# Side-chain swaps in a nanobody against biotin carboxylase

The site on this bacterial biotin carboxylase sequence, which may represent a single domain, poses a problem of mixed chemistry. Its strands are largely nonpolar, while the adjoining loops carry several charges. A binder must fit both, although removing water from a charged or polar group is costly unless a new partner replaces it.

Target sequence: MAHQVLAEMVANVLSVVAEPGATVAAGDIIVILESMKMEIPVLAEAGGILLDVKVRAGDVVQEGDILAVVA

Starting nanobody: QLQLVESGGGLVQAGGSLRLSCTASGFSKIMGWFRQGPGKEREFVASILTRVGFTNYADSVKGRFTISRDNAKNTLYLQMNSLKSEDTAVYYCAAGDRVRAYYFFLEEGYYYWGKGTRVTVSS

In silico complex, binder last:
């Protein structure tokens, strides 16, 4: 039912674009990461309600870290 | 079968400007510009996510180039300002549908390619 949005590489969290409680559609940006001087948008893979965002700007994430939960 | 047709290339003096266009025959989730200079490998220039309009640029072109899209015409643009001799290249329009974000900067994220349009910047 709910699914986790995971970081797929080591990165800094540049910004959190979507807020908990918001409805997101497939392809919407949830967070923007930064790695190797490139901005990397993390997209919702499916529509749903953003239940939680586990990170905030300035955090460092590693591959496999949970960024958000969508249901 | 997505077809991409570039135009707008030509000869321009350093410091000048050009606008490239790419007409697409259908929808794609990602569009971008790549270029291949003489004796070089093809490199990323800019990309845009067609739904949300998020853009990225190679460091070498940031502040000088602007990628944009006209959704009604299915046309991708690259406005190139303050052109330098090192911008001389064949510029390729590319399109793809992969949703994994970090492929947006890599050729493997793009299935469809135009034939390219030549830009020559003279000093």
């Amino acid at each position: 039912m709910a699914h986790q949005v995971l970081a797929e590489m080591v990165a800094n969290v540049l910004s959190v674009v979507a807020e908990p409680g918001a409805t997101v559609a497939a392809g919407d940006i949830i967070v923007i990461l930064e790695s190797m001087k490139m901005e990397i948008p993390v997209l919702a893979e499916a529509g749903g309600i953003l239940l939680d965002v586990k990170v905030r700007a300035g955090d460092v994430v590693q591959e496999g870290d949970i960024l958000a939960v969508v249901a | 079968q997505l077809q991409l047709v570039e135009s707008g290339g030509g000869l321009v003096q350093a410091g000048g400007s050009l606008r490239l266009s790419c007409t697409a025959s259908g929808f794609s989730k990602i569009m971008g510009w790549f270029r291949q200079g003489p004796g070089k490998e093809r490199e990323f220039v800019a990309s845009i996510l067609t739904r949300v309009g998020f853009t990225n640029y190679a460091d070498s072109v940031k502040g000088r180039f602007t990628i944009s899209r006209d959704n009604a015409k299915n046309t991708l643009y690259l406005q190139m300002n303050s052109l330098k001799s090192e911008d001389t290249a064949v510029y390729y329009c590319a399109a793809g549908d992969r949703v994994r974000a970090y492929y947006f900067f890599l050729e493997e994220g793009y299935y469809y390619w135009g034939k390219g349009t030549r830009v020559t910047v003279s000093s």

All structures and outcomes here are computed rather than measured. Residues are numbered sequentially along each chain, not by an antibody scheme. Each step makes one swap in the baseline, the best binder so far.

## Step 1: Phe54Leu

Following Phe54Leu, the nanobody is predicted to bind more weakly. Neither it nor the starting design can be placed reliably on the target, so contacts cannot explain the difference. The start remains the baseline.

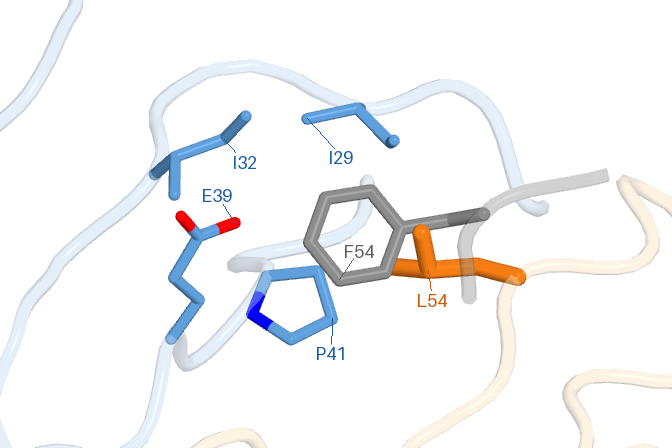
Phe54Leu, with the old side chain in gray, the new one in orange, and target Ile29, Ile32, Glu39 and Pro41 in blue. The close-ups each come from a single predicted structure, whose polar contacts are dashed; only those that persist from model to model count as bonds in the text.

## Step 2: Asn56Leu

Once Asn56Leu is introduced, the modelled interaction strengthens. The binder now has a defined pose, with Leu56 against target Ile40 and Pro41. This nonpolar patch probably suits a hydrocarbon better than an amide that needs hydrogen-bond partners. Leu56 is carried forward.

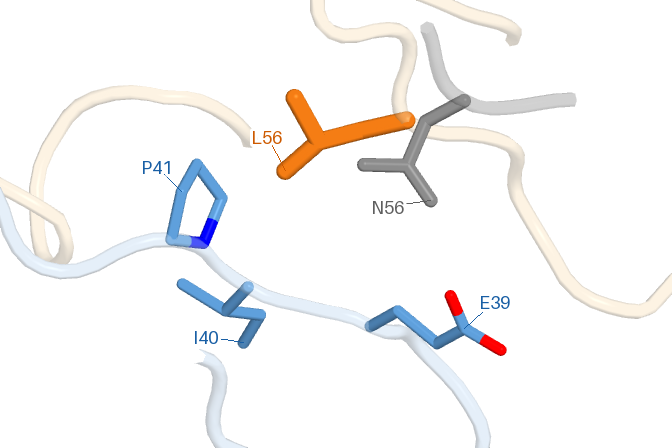
Asn56Leu beside target Glu39, Ile40 and Pro41.

## Step 3: Phe54Leu

With Phe54Leu now made alongside Leu56, predicted binding deteriorates sharply. Phe54 spans target Ile29, Ile32, Glu39 and Pro41, whereas the variant has no reliable placement. Leucine is also nonpolar, which suggests that the ring's breadth and flat shape matter. Phe54 stays.

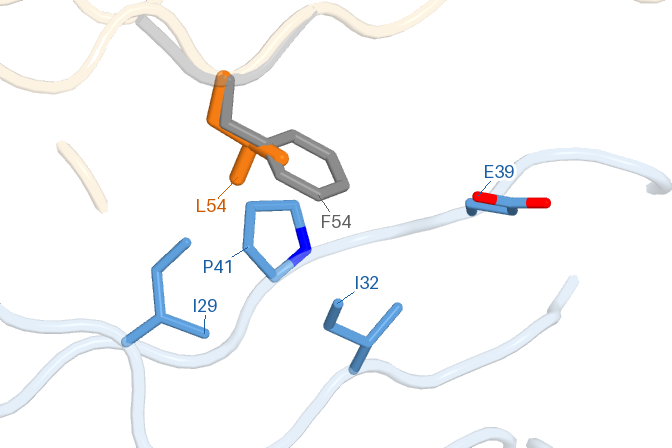
Phe54Leu laid onto the earlier design's pose, with target Ile29, Ile32, Glu39 and Pro41.

## Step 4: Phe104Trp

Following Phe104Trp, the binder is expected to hold the target far less tightly. Phe104 rests on target Pro41 and Leu43, but with tryptophan the pose becomes uncertain. The larger indole may not fit this space, and the swap is dropped.

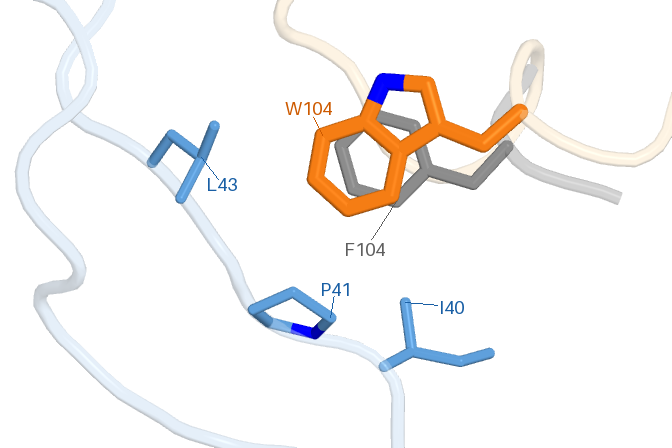
Phe104Trp near target Ile40, Pro41 and Leu43.

## Step 5: Ala101His

After Ala101His, the nanobody is predicted to bind more strongly. Ala101 offers only a backbone hydrogen bond to target Glu8. His101 reaches target Ala7, Glu8, Met9, Ile40 and Val42, and hydrogen-bonds to the Glu8 backbone. Its ring appears to fill space between loop and strand while supplying a polar partner. His101 joins the baseline.

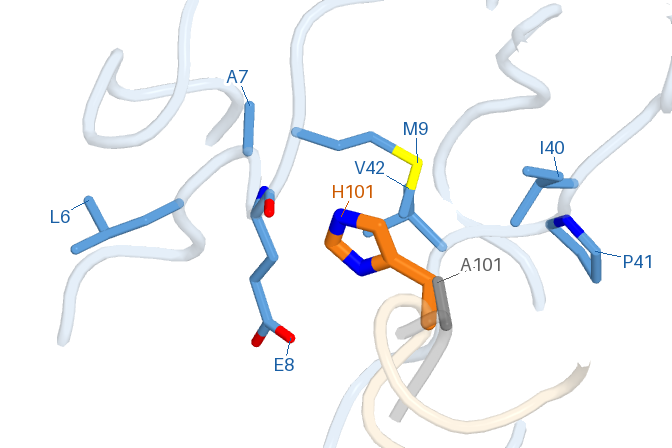
Ala101His among target Ala7, Glu8, Met9, Ile40 and Val42.

## Step 6: Val99Leu

Once Val99Leu is made, the computed interaction strengthens. Valine touches only target Leu43; leucine keeps that contact and adds Ala26, Gly27 and Glu45. The extra carbon plausibly brings these target loops within reach. Leu99 is kept.

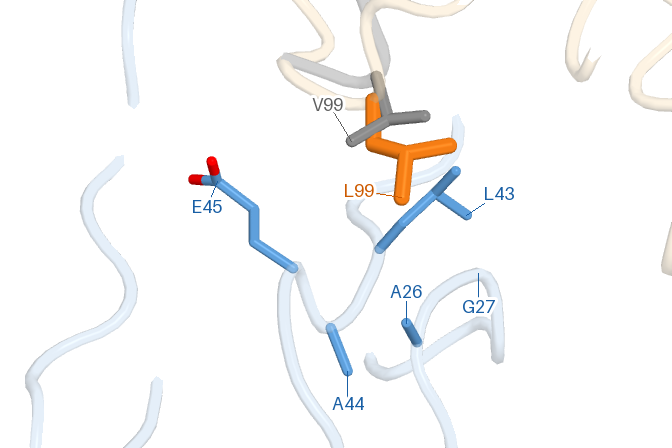
Val99Leu with target Ala26, Gly27, Leu43 and Glu45.

## Step 7: His101Asp

For His101Asp, predicted binding falls far below the baseline. Histidine's broad packing and hydrogen bond give way to contact with target Glu8 alone, bringing two negative charges together. Binder Arg51 also loses target Gly27, and binder Leu99 loses Ala26 and Glu45. Repulsion and reduced packing probably both contribute. His101 stays.

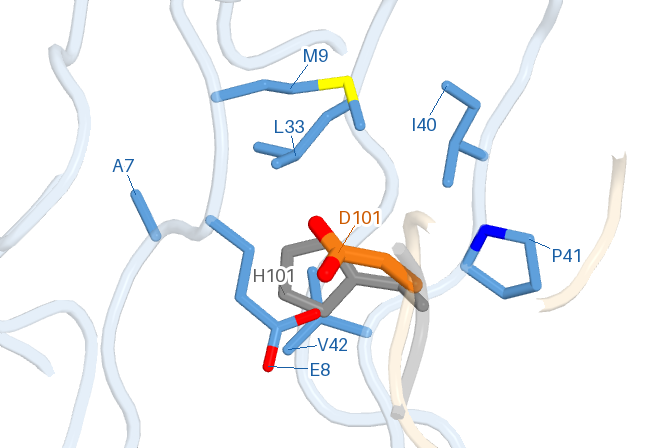
His101Asp among target Ala7, Glu8, Met9, Ile40 and Val42.

## Step 8: Tyr102Asp

Following Tyr102Asp, the nanobody is expected to bind much less tightly. Tyr102 lies against target Glu8 and makes a backbone hydrogen bond to it, while the variant finds no dependable pose. An acid beside that glutamate is a likely cause. The baseline is unchanged.

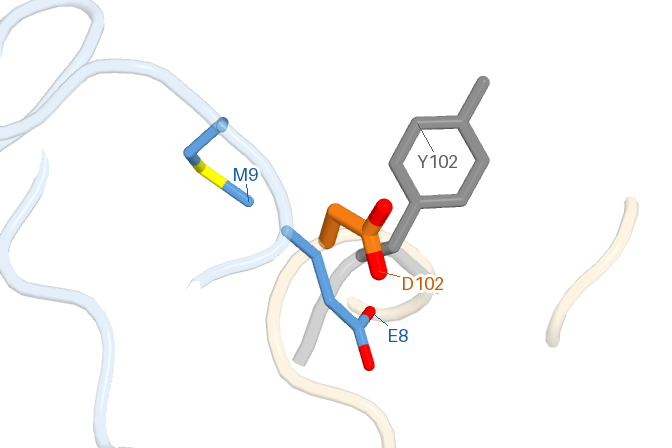
Tyr102Asp laid onto the earlier design's pose, with target Glu8 and Met9.

## Step 9: Leu49Glu

After Leu49Glu, the design is predicted to bind far more weakly. Leu49 covers target Pro41 and Leu43, and the glutamate variant cannot be positioned with confidence. Neither target side chain can compensate a buried carboxylate, which may explain the loss. Leu49 is retained.

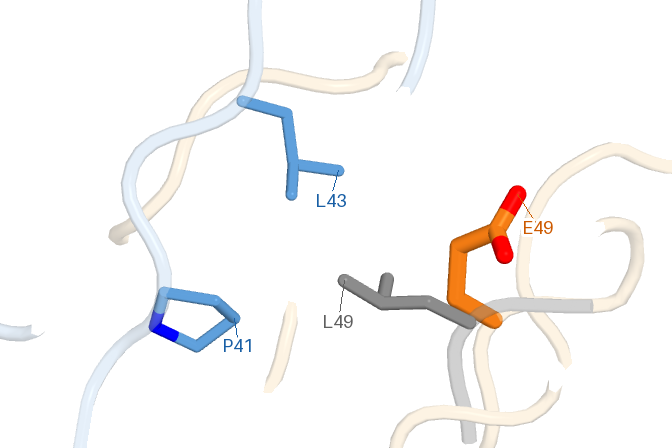
Leu49Glu beside target Pro41 and Leu43.

## Step 10: His101Met

Once His101Met is introduced, the modelled interaction weakens. On the target, methionine keeps Glu8, Met9 and Ile40 and adds Leu33, but gives up Ala7, Val42 and the hydrogen bond. Binder Tyr102 and Phe104 gain target Met9 and Ile40, respectively, while binder Leu99 loses Glu45. The new packing apparently cannot replace histidine's shape and polar bond, so His101 remains.

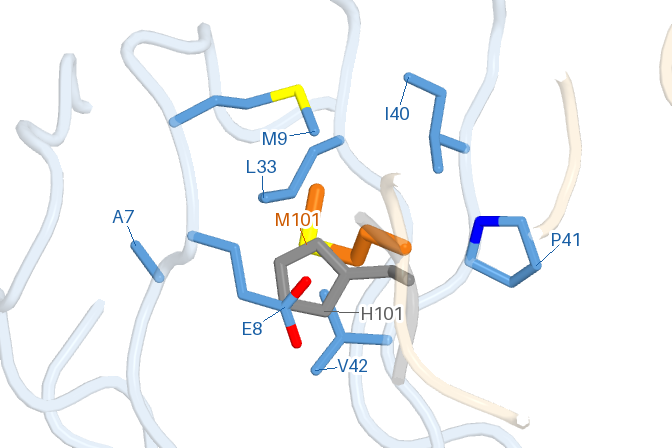
His101Met among target Glu8, Met9, Leu33, Ile40 and Val42.

## Step 11: Phe105Tyr

With Phe105Tyr, computed binding deteriorates greatly relative to the baseline. Phe105 nestles among target Met9, Met36, Met38 and Ile40. Tyrosine retains only Met38 of these, adding contact with target Glu39 and a hydrogen bond to its backbone. Binder Phe44, Leu56 and Leu99 lose target Met38, Ile40 and Ala26, respectively. Accommodating the hydroxyl seems to pull the ring from its methionine-rich patch, and the swap is discarded.

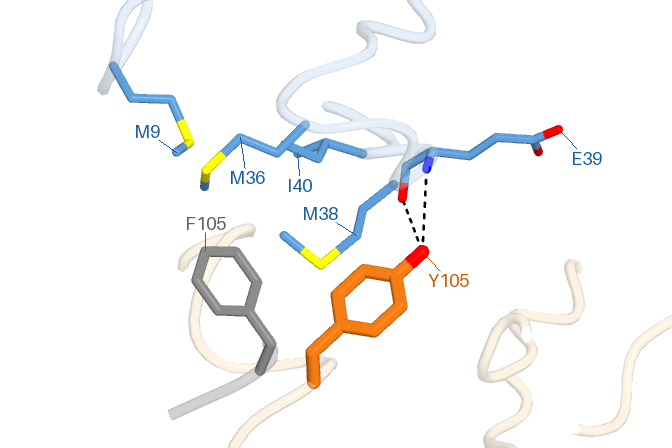
Phe105Tyr with target Met9, Met36, Met38, Glu39 and Ile40.

## Step 12: Leu56Asn

Following the reversion Leu56Asn, much looser binding is expected. Leucine's contacts with target Ile40 and Pro41 give way to an uncertain pose. Even with Leu99 and His101, the binder appears to depend on this nonpolar contact. Leu56 stays.

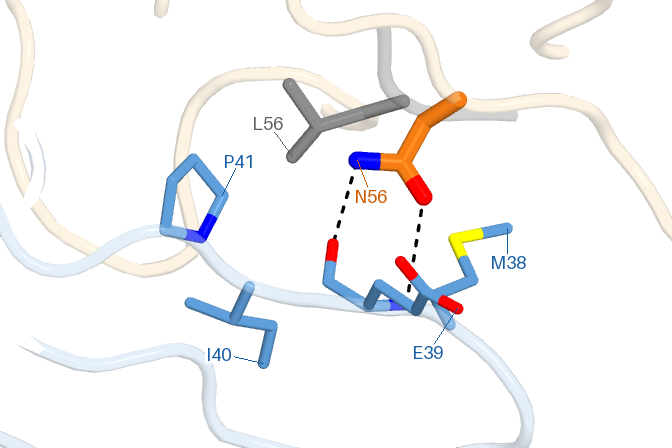
Leu56Asn near target Met38, Glu39, Ile40 and Pro41.

## Step 13: Phe104Trp

When Phe104Trp is repeated on the current baseline, the nanobody is again predicted to bind far more weakly. Phenylalanine sits on target Pro41 and Leu43, while tryptophan leaves the binder without a clear placement. The intervening swaps seem to make no room for it, so Phe104 remains.

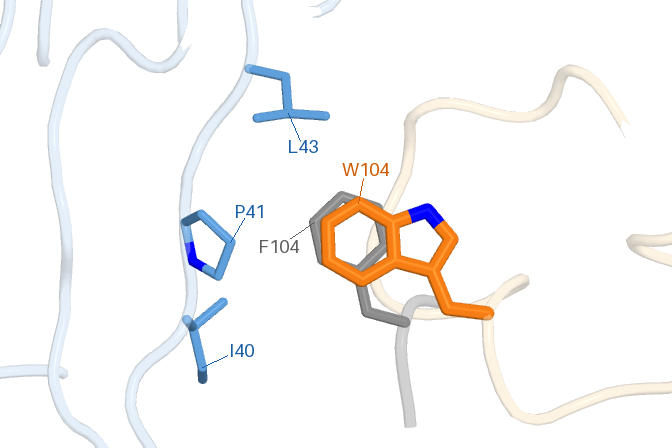
Phe104Trp beside target Ile40, Pro41 and Leu43.

## Step 14: Phe104Tyr

Once Phe104Tyr is introduced, the modelled interaction weakens greatly. Tyrosine preserves the contacts with target Pro41 and Leu43, adds Ile40 and hydrogen-bonds to the Pro41 backbone. Binder His101 also gains a backbone hydrogen bond to target Glu8, but binder Leu99 loses Ala26 and Glu45. The hydroxyl may shift the interface, though these contacts do not readily explain so large a decline. The swap is dropped.

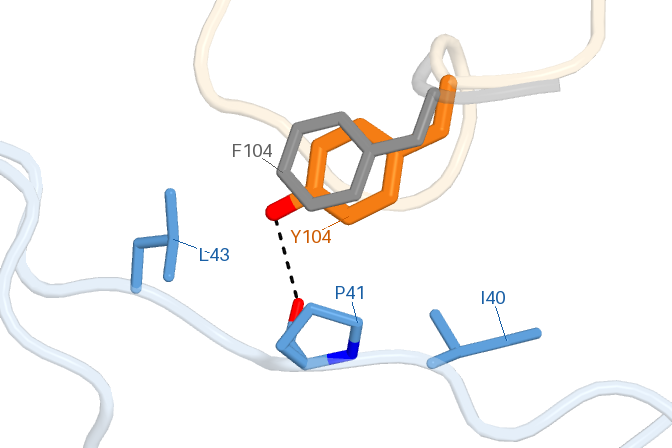
Phe104Tyr with target Ile40, Pro41 and Leu43.

## Step 15: Phe54Arg

For Phe54Arg, predicted binding declines steeply. Arginine still meets target Ile29, Ile32 and Pro41, but loses Glu39 rather than pairing with its charge. Binder Arg51 and Leu99 also lose target Gly27 and Glu45, respectively. A flexible, charged chain is probably poor cover for this mostly nonpolar surface. Phe54 is retained.

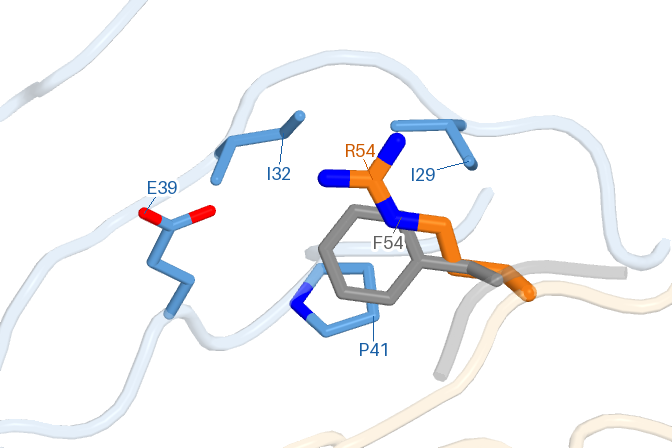
Phe54Arg near target Ile29, Ile32, Glu39 and Pro41.

## Step 16: Tyr102Lys

Following Tyr102Lys, the nanobody is expected to bind more tightly. Lysine still touches target Glu8, although the backbone hydrogen bond disappears. No salt bridge is modelled, but general attraction to the glutamate would fit both this gain and the loss with aspartate. Lys102 enters the baseline.

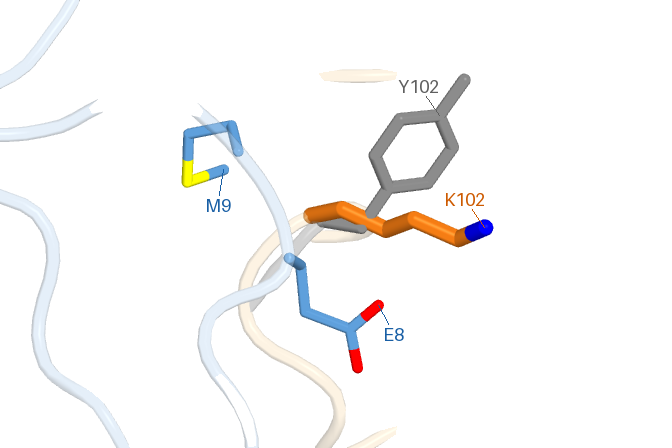
Tyr102Lys beside target Glu8 and Met9.

## Step 17: Val52Thr

After Val52Thr, the design is predicted to bind about as strongly as before. Both side chains contact target Ile29, probably because their branched shapes are similar. Binder Arg51 loses its hydrogen bond to the target's Ala26 backbone at little apparent cost. The baseline keeps Val52.

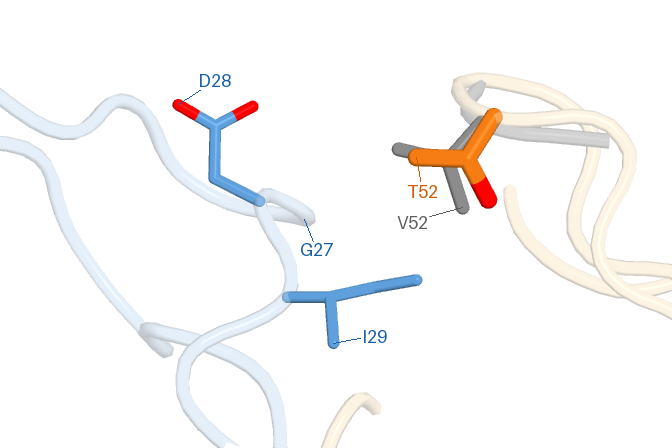
Val52Thr with target Gly27, Asp28 and Ile29.

## What the target wants from a binder

The best design comes from step 16 and carries Asn56Leu, Val99Leu, Ala101His and Tyr102Lys. Its predicted binding far exceeds that of the start, and its interface is modelled with confidence.

Final nanobody: QLQLVESGGGLVQAGGSLRLSCTASGFSKIMGWFRQGPGKEREFVASILTRVGFTLYADSVKGRFTISRDNAKNTLYLQMNSLKSEDTAVYYCAAGDRLRHKYFFLEEGYYYWGKGTRVTVSS

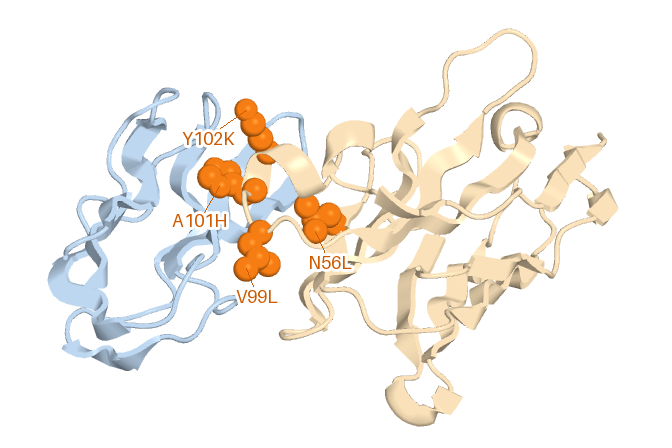
The final complex, with the target in pale blue, the binder in pale orange and the side chains that differ from the start as orange spheres.

The predictions favor closely fitted nonpolar side chains over the target's strands. Binder Leu49, Phe54, Leu56 and Phe104 surround target Pro41, binder Phe105 occupies the methionine-rich patch, and binder Leu99 extends from target Leu43 to nearby loops.

Near target Glu8, they favor histidine at binder position 101, which both packs and hydrogen-bonds, and lysine at 102. Binder Arg51, Asp59 and Arg100 form modelled salt bridges with target Asp28, Lys37 and Glu8, respectively, though no swap tests their value. Binder position 52 accepts valine or threonine.

The predictions disfavor acids at binder positions 49, 101 and 102, asparagine at 56, methionine at 101, leucine or arginine at 54, and tryptophan at 104. They also disfavor tyrosine at 104 and 105, where an added hydrogen bond comes with lost packing elsewhere.